# Side-chain substitutions in a minibinder against a MarR family regulator

Target, a MarR family DNA-binding transcriptional regulator from Eubacteriales: MREIIAEDLLTFLPAFYKKLMKGISITGISKQQLWLLHLVENYDEKPMSYYSEKMMIPKSNLTSISEKLIQDGLIERVFDPKDRRVILLKITEKGRAFLKECKQKSKQDILKKLEVLDENDIKKLGQLFDELKIIFNKLD

Starting design, a 64-residue minibinder: SDEDMSPEERRRKRRIIKRAYKSHKFLTGLEVTEAEFAKHFEGLSAEQAIKKFLKSMLEFMSQF

Folding the sequences together gives this model.
Amino acid sequence: MREIIAEDLLTFLPAFYKKLMKGISITGISKQQLWLLHLVENYDEKPMSYYSEKMMIPKSNLTSISEKLIQDGLIERVFDPKDRRVILLKITEKGRAFLKECKQKSKQDILKKLEVLDENDIKKLGQLFDELKIIFNKLD
Amino acid sequence: SDEDMSPEERRRKRRIIKRAYKSHKFLTGLEVTEAEFAKHFEGLSAEQAIKKFLKSMLEFMSQF
Repeated sequence: MREIIAEDLLTFLPAFYKKLMKGISITGISKQQLWLLHLVENYDEKPMSYYSEKMMIPKSNLTSISEKLIQDGLIERVFDPKDRRVILLKITEKGRAFLKECKQKSKQDILKKLEVLDENDIKKLGQLFDELKIIFNKLD
Repeated sequence: SDEDMSPEERRRKRRIIKRAYKSHKFLTGLEVTEAEFAKHFEGLSAEQAIKKFLKSMLEFMSQF
């Protein structure tokens, strides 16, 4: 049982998410850049290696992804005061505002996709998400 | 380290990492080799690898 659930979480959940988000576009940056921006907002002022580890990518990929975010003023590089050789990424107020707008637009796009569902389907979906939230809160 | 694992546990971990790699590539679109991806799970048990991957993917999916 648990092995089957682990397999489903590794494969079905990502596939379901991608199907849900198909056709939803993010203006101005890639989804990889949006992911980094989201991580910096949640884990502000961390080394570049922290984010590349979170994203499970090489540090060189992280450096490339960060370049446009820095150029656009959404994040900035700062020196670690304890070790000036370490570069930290810090979110800017422009970056926070950009994320807020992206989240609002994505919510509107998802709401439009949900219009094809009737009231019974919406009720079922809400019950399923309520149960998932309970179970996922047990995963620390 | 992986050398402390039984052969069965090592095979199970390898299967998990291979599936996680395919899902990571499919979901994120990032071009990372399986070998580079697998490095992020060195020293982890199979269960720890599942937890680490799921936590990362949930964070990716919450970006909207």

All structures and binding changes described here were computed, and none was measured.

The modelled site included a largely hydrophobic surface formed by target L9, L13, P14, Y17 and W35, which met binder helices 1 and 3. The binder loop after helix 1 lay against target Q32, while helices 2 and 3 gathered around target E53, M56 and I57. Each variant was made from and compared with the baseline, the best design at that point. Residues belong to the binder unless marked as the target's.

## Helix 3 and the loop after helix 1

Grafting F60Y/M61I onto the starting design left its predicted grip on the target essentially unchanged. Y60 lay against target Y17 and W35 as F60 had, suggesting that either aromatic ring suited this surface. I61 kept target Y17 but lost target L13, and the backbone hydrogen bond from L27 to target K31 disappeared. Neither substitution was kept.

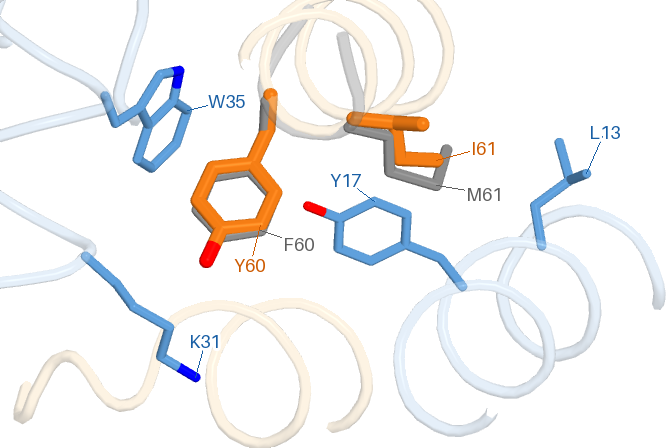
F60Y/M61I, with old side chains in gray, new ones in orange, and target L13, Y17, K31 and W35 in blue. Dashes in these pictures mark polar contacts in a single prediction; some don't hold up in repeat predictions, and the text doesn't count them.

The M57V/F64D variant was predicted to bind less avidly than the baseline. Position 57 exchanged target W35 for target P14. F64 had packed against target Y17, M21 and S106, whereas D64 hydrogen-bonded to the tyrosine and packed only against the methionine. The L27 backbone bond was again lost. Reduced hydrophobic coverage at either position may have been responsible.

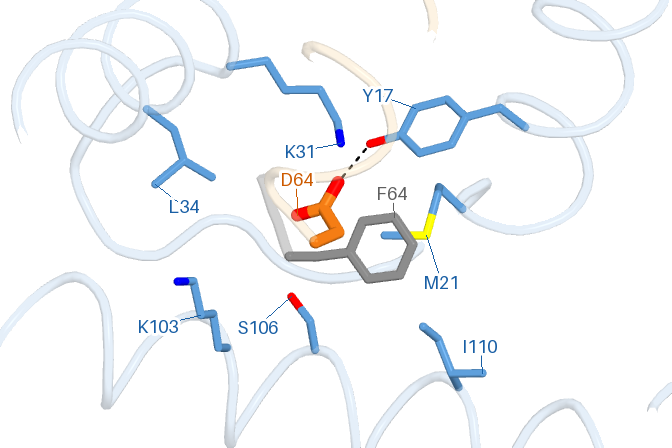
F64D with target Y17, M21 and S106 among the surrounding residues.

When L30R/K52A was introduced, the modelled complex was weaker. L30 had rested against target Q32, but R30 found no lasting partner. A52 could not replace the salt bridge from K52 to target E53 and only grazed target M56. The R12 salt bridge to target E3 and the L27 backbone bond also disappeared, leaving several possible causes.

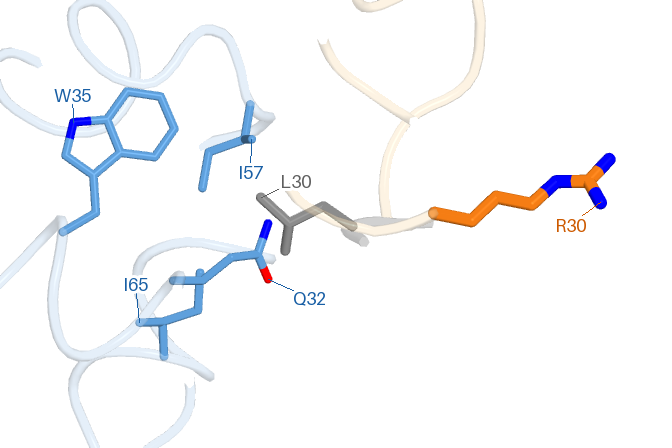
L30R with target Q32, W35, I57 and I65.

Variant F53S/Q63N behaved in the predictions as a binder equivalent to the baseline and was not retained. S53 gave up most of the phenylalanine's packing against target L10 and M56. N63 kept target H38 but lost the glutamine's contacts with target L34 and W35. New packing by L30 on target I57, and by M57 on target L10 and P14, may have compensated.

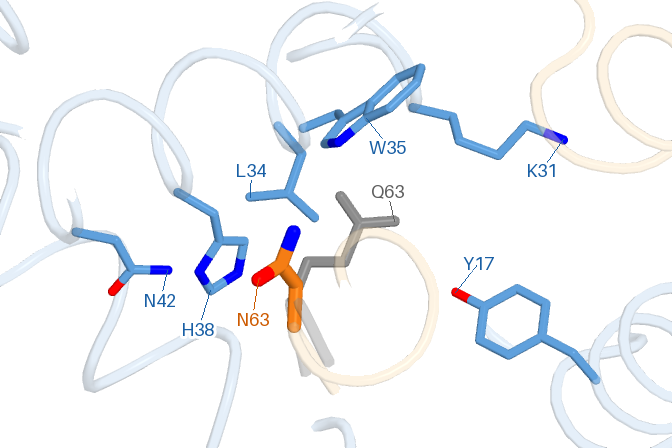
Q63N near target L34, W35 and H38.

In the presence of Q63A, predicted binding appeared enhanced, and this variant became the baseline. Alanine still packed against target L34 and H38, although the glutamine's hydrogen bond to the backbone of target W35 was gone. Neighbouring F64 gained target K31 and traded packing on target S106 for a backbone hydrogen bond. A small, helix-favoring residue may have let the binder's C-terminus settle better.

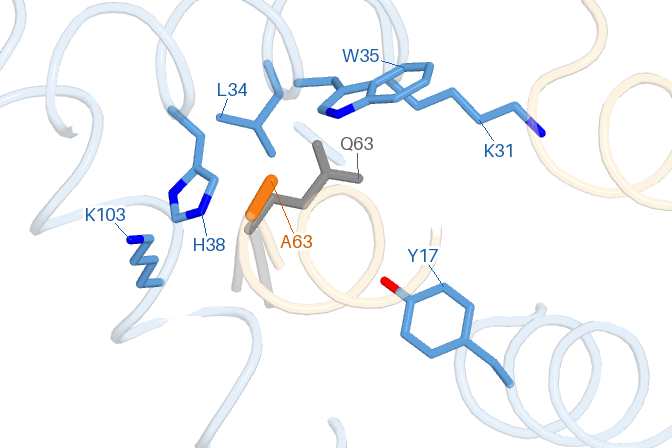
Q63A near target K31, L34, W35 and H38.

Grafting M61I onto the new baseline made no appreciable difference to its computed grip, and M61 stayed. Methionine had reached target L13 and Y17, while the shorter, branched isoleucine met only the leucine. That reduced hydrophobic contact was apparently sufficient in this background.

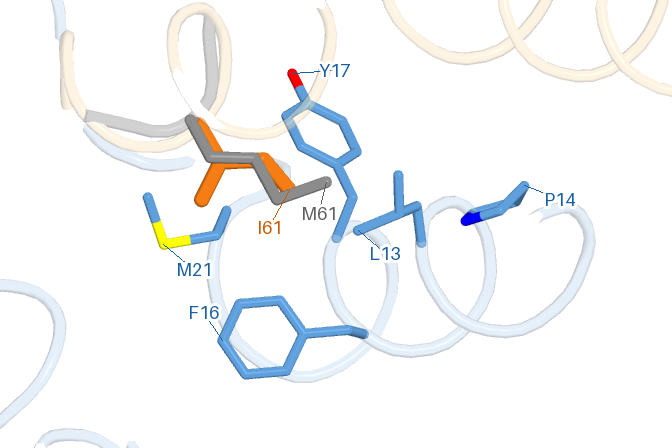
M61I near target L13, F16 and Y17.

The E31D variant was expected to bind about as well as the baseline and was set aside. E31 only brushed target N61, and D31 had no persistent contact, consistent with a loop position that contributed little to the interface.

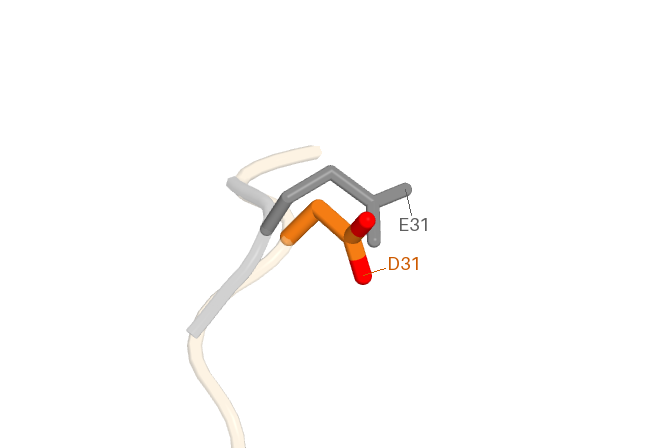
E31D, with no target residue close enough to be drawn.

When K52N/S56P was introduced, the predicted complex was far weaker. N52 lost the salt bridge to target E53. P56 still packed against target M56 but lacked the serine's hydrogen bond to the backbone of target K54. Proline also has no amide hydrogen and may have disturbed helix 3, although the two substitutions were not separated.

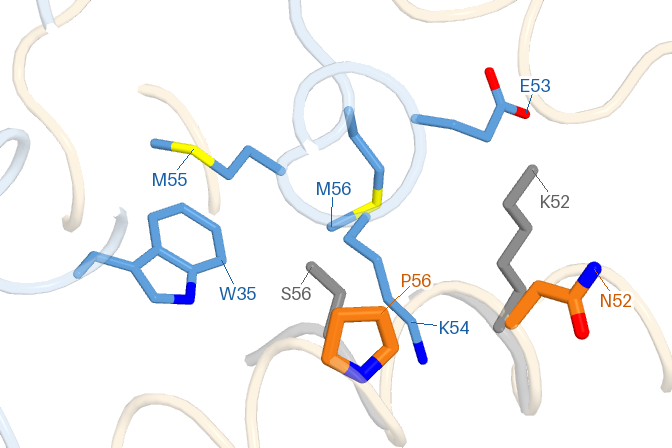
K52N/S56P near target E53, K54, M55 and M56.

Variant L30N/K52M was modelled as a compromised binder. N30 kept target Q32 and added target I57, and the G29 backbone gained a hydrogen bond to target Q32. M52 packed against target M56 but had no charge to pair with target E53. Loss of that salt bridge was common to all the replacements of K52, making it a plausible cause, though each came with another substitution.

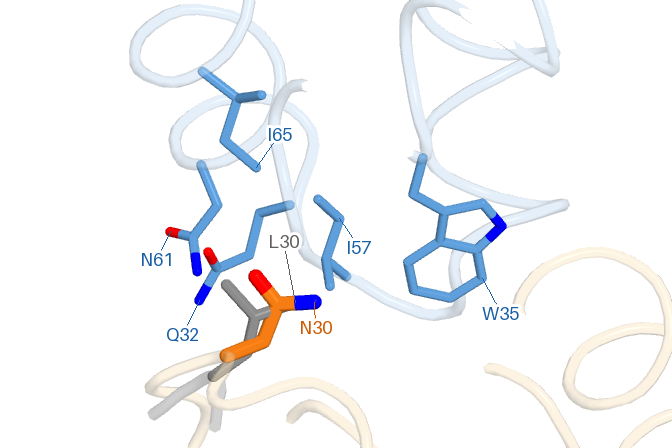
L30N near target Q32, W35 and I57.

With K51M present, computed binding appeared unaffected, so K51 was retained. Methionine packed against target L139, which lysine had only skimmed, but the added contact brought no evident benefit.

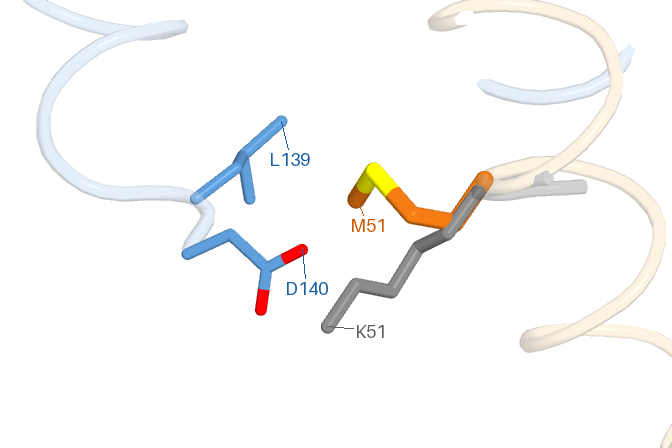
K51M with target L139 and D140.

Grafting L30F/M61F onto the baseline improved its predicted grip, and both substitutions were carried forward. Where L30 had met only target Q32, F30 also reached target W35, M55, I57, N61 and I65. F61 added target F16 while keeping target L13 and Y17, and the G29 backbone bonded to target Q32. The larger rings probably filled hydrophobic space more completely, but their individual contributions were unresolved.

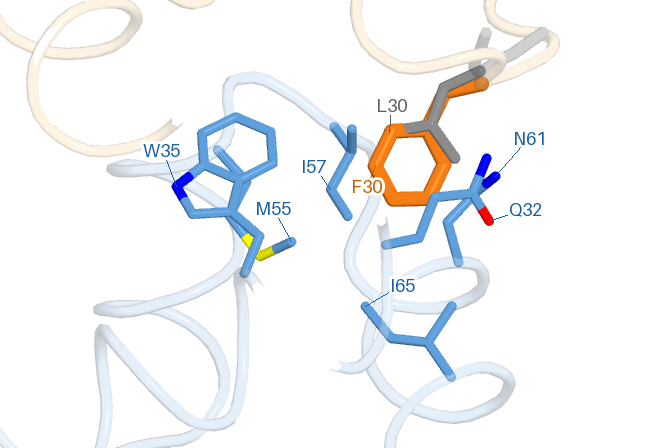
L30F with target Q32, W35, M55, I57, N61 and I65.

The I50R/F60D variant was predicted to bind far less avidly than this baseline. R50 largely lost the isoleucine's contact with target A6. D60 gave up the ring's packing against target Y17 and W35, instead lying against target L39 and Y43 and forming hydrogen bonds and a salt bridge to target K54. The R12 salt bridge and G29 backbone bond were lost as well. The new polar contacts apparently could not offset these losses.

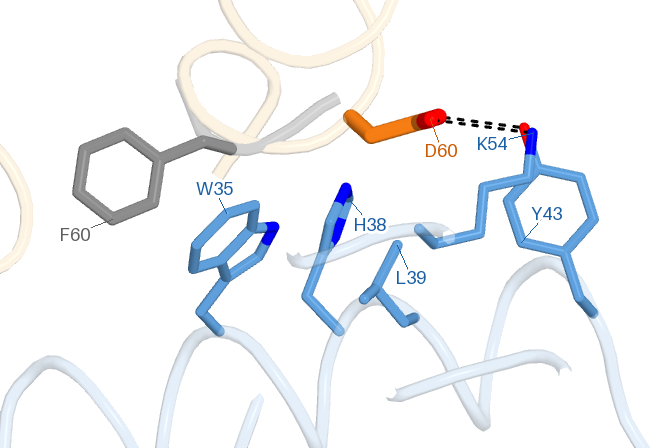
F60D with target W35, H38, L39, Y43 and K54, the old binder superimposed on the new pose.

## Helix 1 and the target's N-terminal region

When R19I/L27M was introduced, the modelled complex was tighter, and the pair joined the baseline. Position 19 exchanged a salt bridge to target E7 for packing against target L10. M27 preserved the leucine's contacts with target L13, Y17 and K31, and added packing on target P14 and a backbone hydrogen bond to target Y17. Either substitution may have improved the fit to this nonpolar helical face.

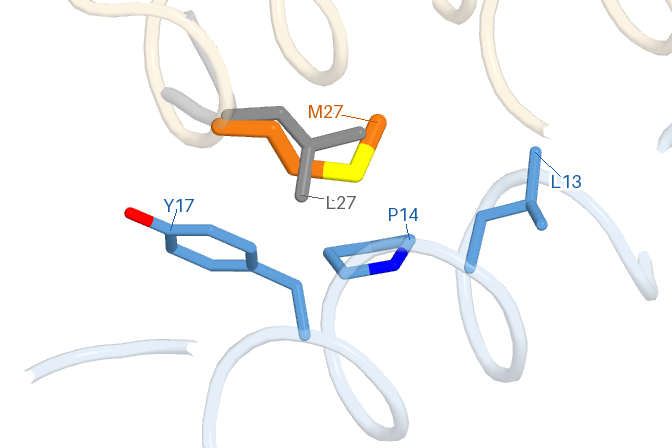
L27M with target L13, P14 and Y17.

Variant M27L/F61I behaved as a poorer binder in the predictions. Restoring leucine removed the packing on target L13 and the backbone bond to target Y17. I61 kept target L13 and gained target M21, but lost target F16 and Y17. Thinner coverage of these aromatic residues was a plausible cause, although the reversion at position 27 could equally have mattered.

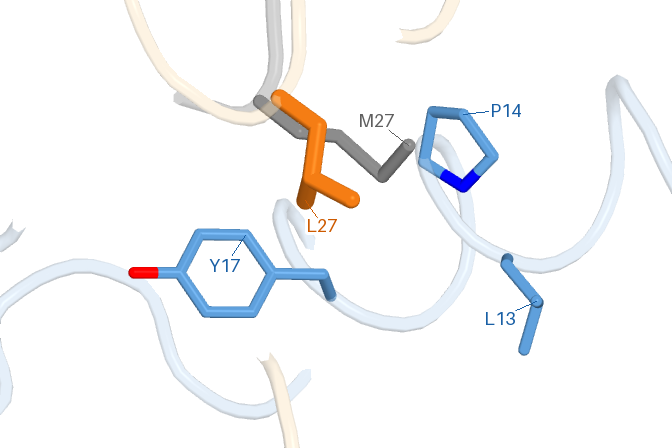
M27L with target L13, P14 and Y17.

In the presence of R12Y, predicted binding appeared unchanged, and the substitution was not adopted. By this stage R12 made only marginal contact with target E3. Tyrosine packed against that glutamate, but a ring on a flexible, charged side chain probably offered little.

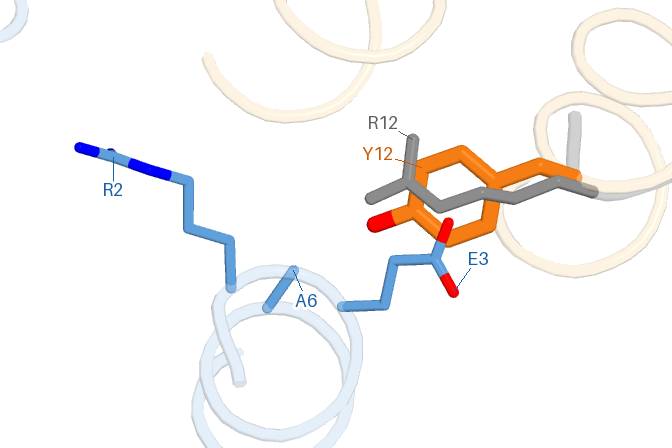
R12Y with target R2, E3 and A6.

## The hydrophobic face of helix 3 and other contacts

Grafting G29K/F60R onto the baseline greatly loosened its computed grip. K29 lost the glycine's backbone bond to target Q32 and placed a positive charge near target K18. R60 still lay against target Y17 and W35, while F26 and M27 lost some packing. Charge repulsion, an altered loop shape and the cost of burying arginine could each have contributed.

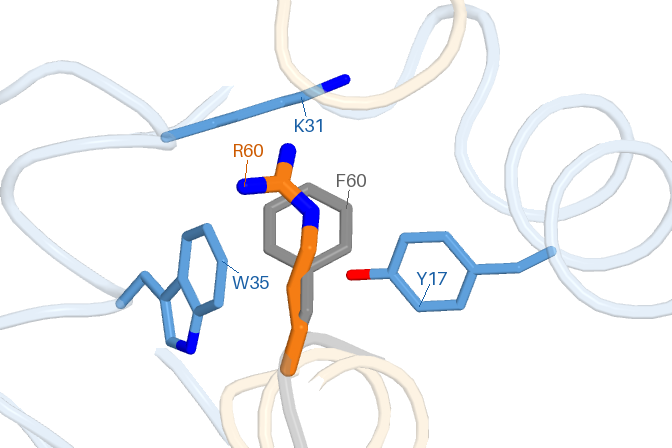
F60R with target Y17, K31 and W35.

The L54R variant was expected to bind less avidly than the baseline. Leucine had packed against target L9 and L13, whereas arginine made only glancing contact with target L139. Nearby L58 also lost target F136. As a lone substitution, it pointed directly to a preference for a nonpolar side chain beside these target leucines.

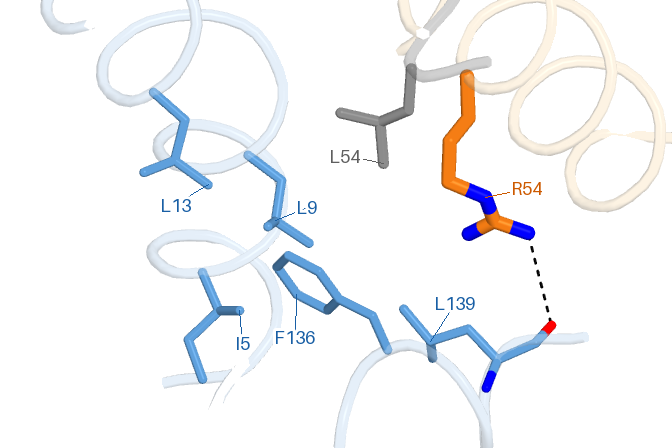
L54R near target L9, L13, F136 and L139.

When F41L/F60N was introduced, the predicted complex was weaker. L41 maintained the packing against target M56. N60 kept target W35 but replaced ring packing on target Y17 with a hydrogen bond, and F26 and M27 each lost an interaction with that tyrosine. This agreed with an aromatic preference at position 60, although a cost from F41L could not be excluded.

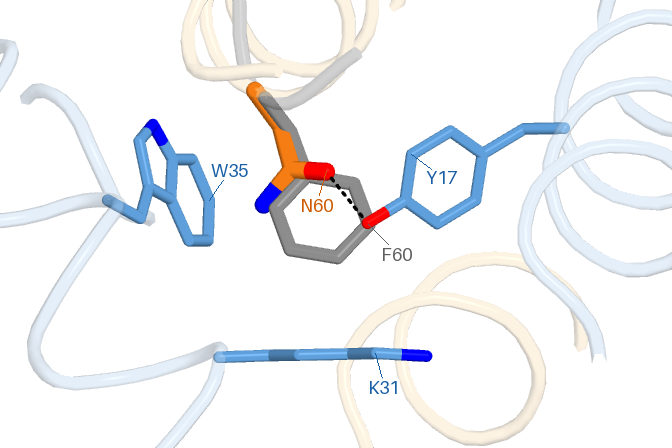
F60N with target Y17, K31 and W35.

## The interface as a whole

The best design carried R19I/L27M/L30F/M61F/Q63A. It was predicted to bind far better than the starting design, and its interface was modelled with confidence.

Final sequence: SDEDMSPEERRRKRRIIKIAYKSHKFMTGFEVTEAEFAKHFEGLSAEQAIKKFLKSMLEFFSAF

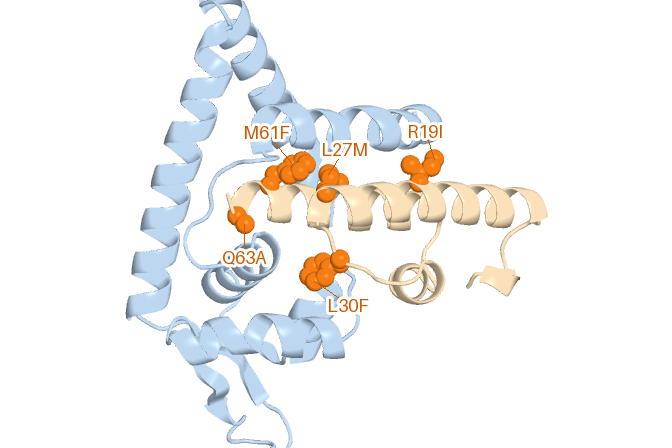
The final complex, with the target in pale blue, the binder in pale orange, and side chains that differ from the start as orange spheres.

The predictions favored broad hydrophobic coverage of the target surface from L9 to Y17 and around target W35. I19, M27, L54, F60 and F61 helped supply it, while F30 extended it to target M55, I57 and I65. Aliphatic side chains suited positions 19 and 54, methionine suited 27, aromatic rings suited 30, 60 and 61, and a small alanine suited 63. Of these preferences, only those at 54 and 63 were isolated by single substitutions.

The favored designs also kept K52 opposite target E53, S56 bonded to the target backbone, glycine at 29, and the large nonpolar M57 and F64, all on evidence from paired substitutions. The changes tried at 12, 31 and 51 made little difference. The predictions argued against placing charged or polar residues at 60, arginine at 54, a positive charge beside target K18, or proline within helix 3.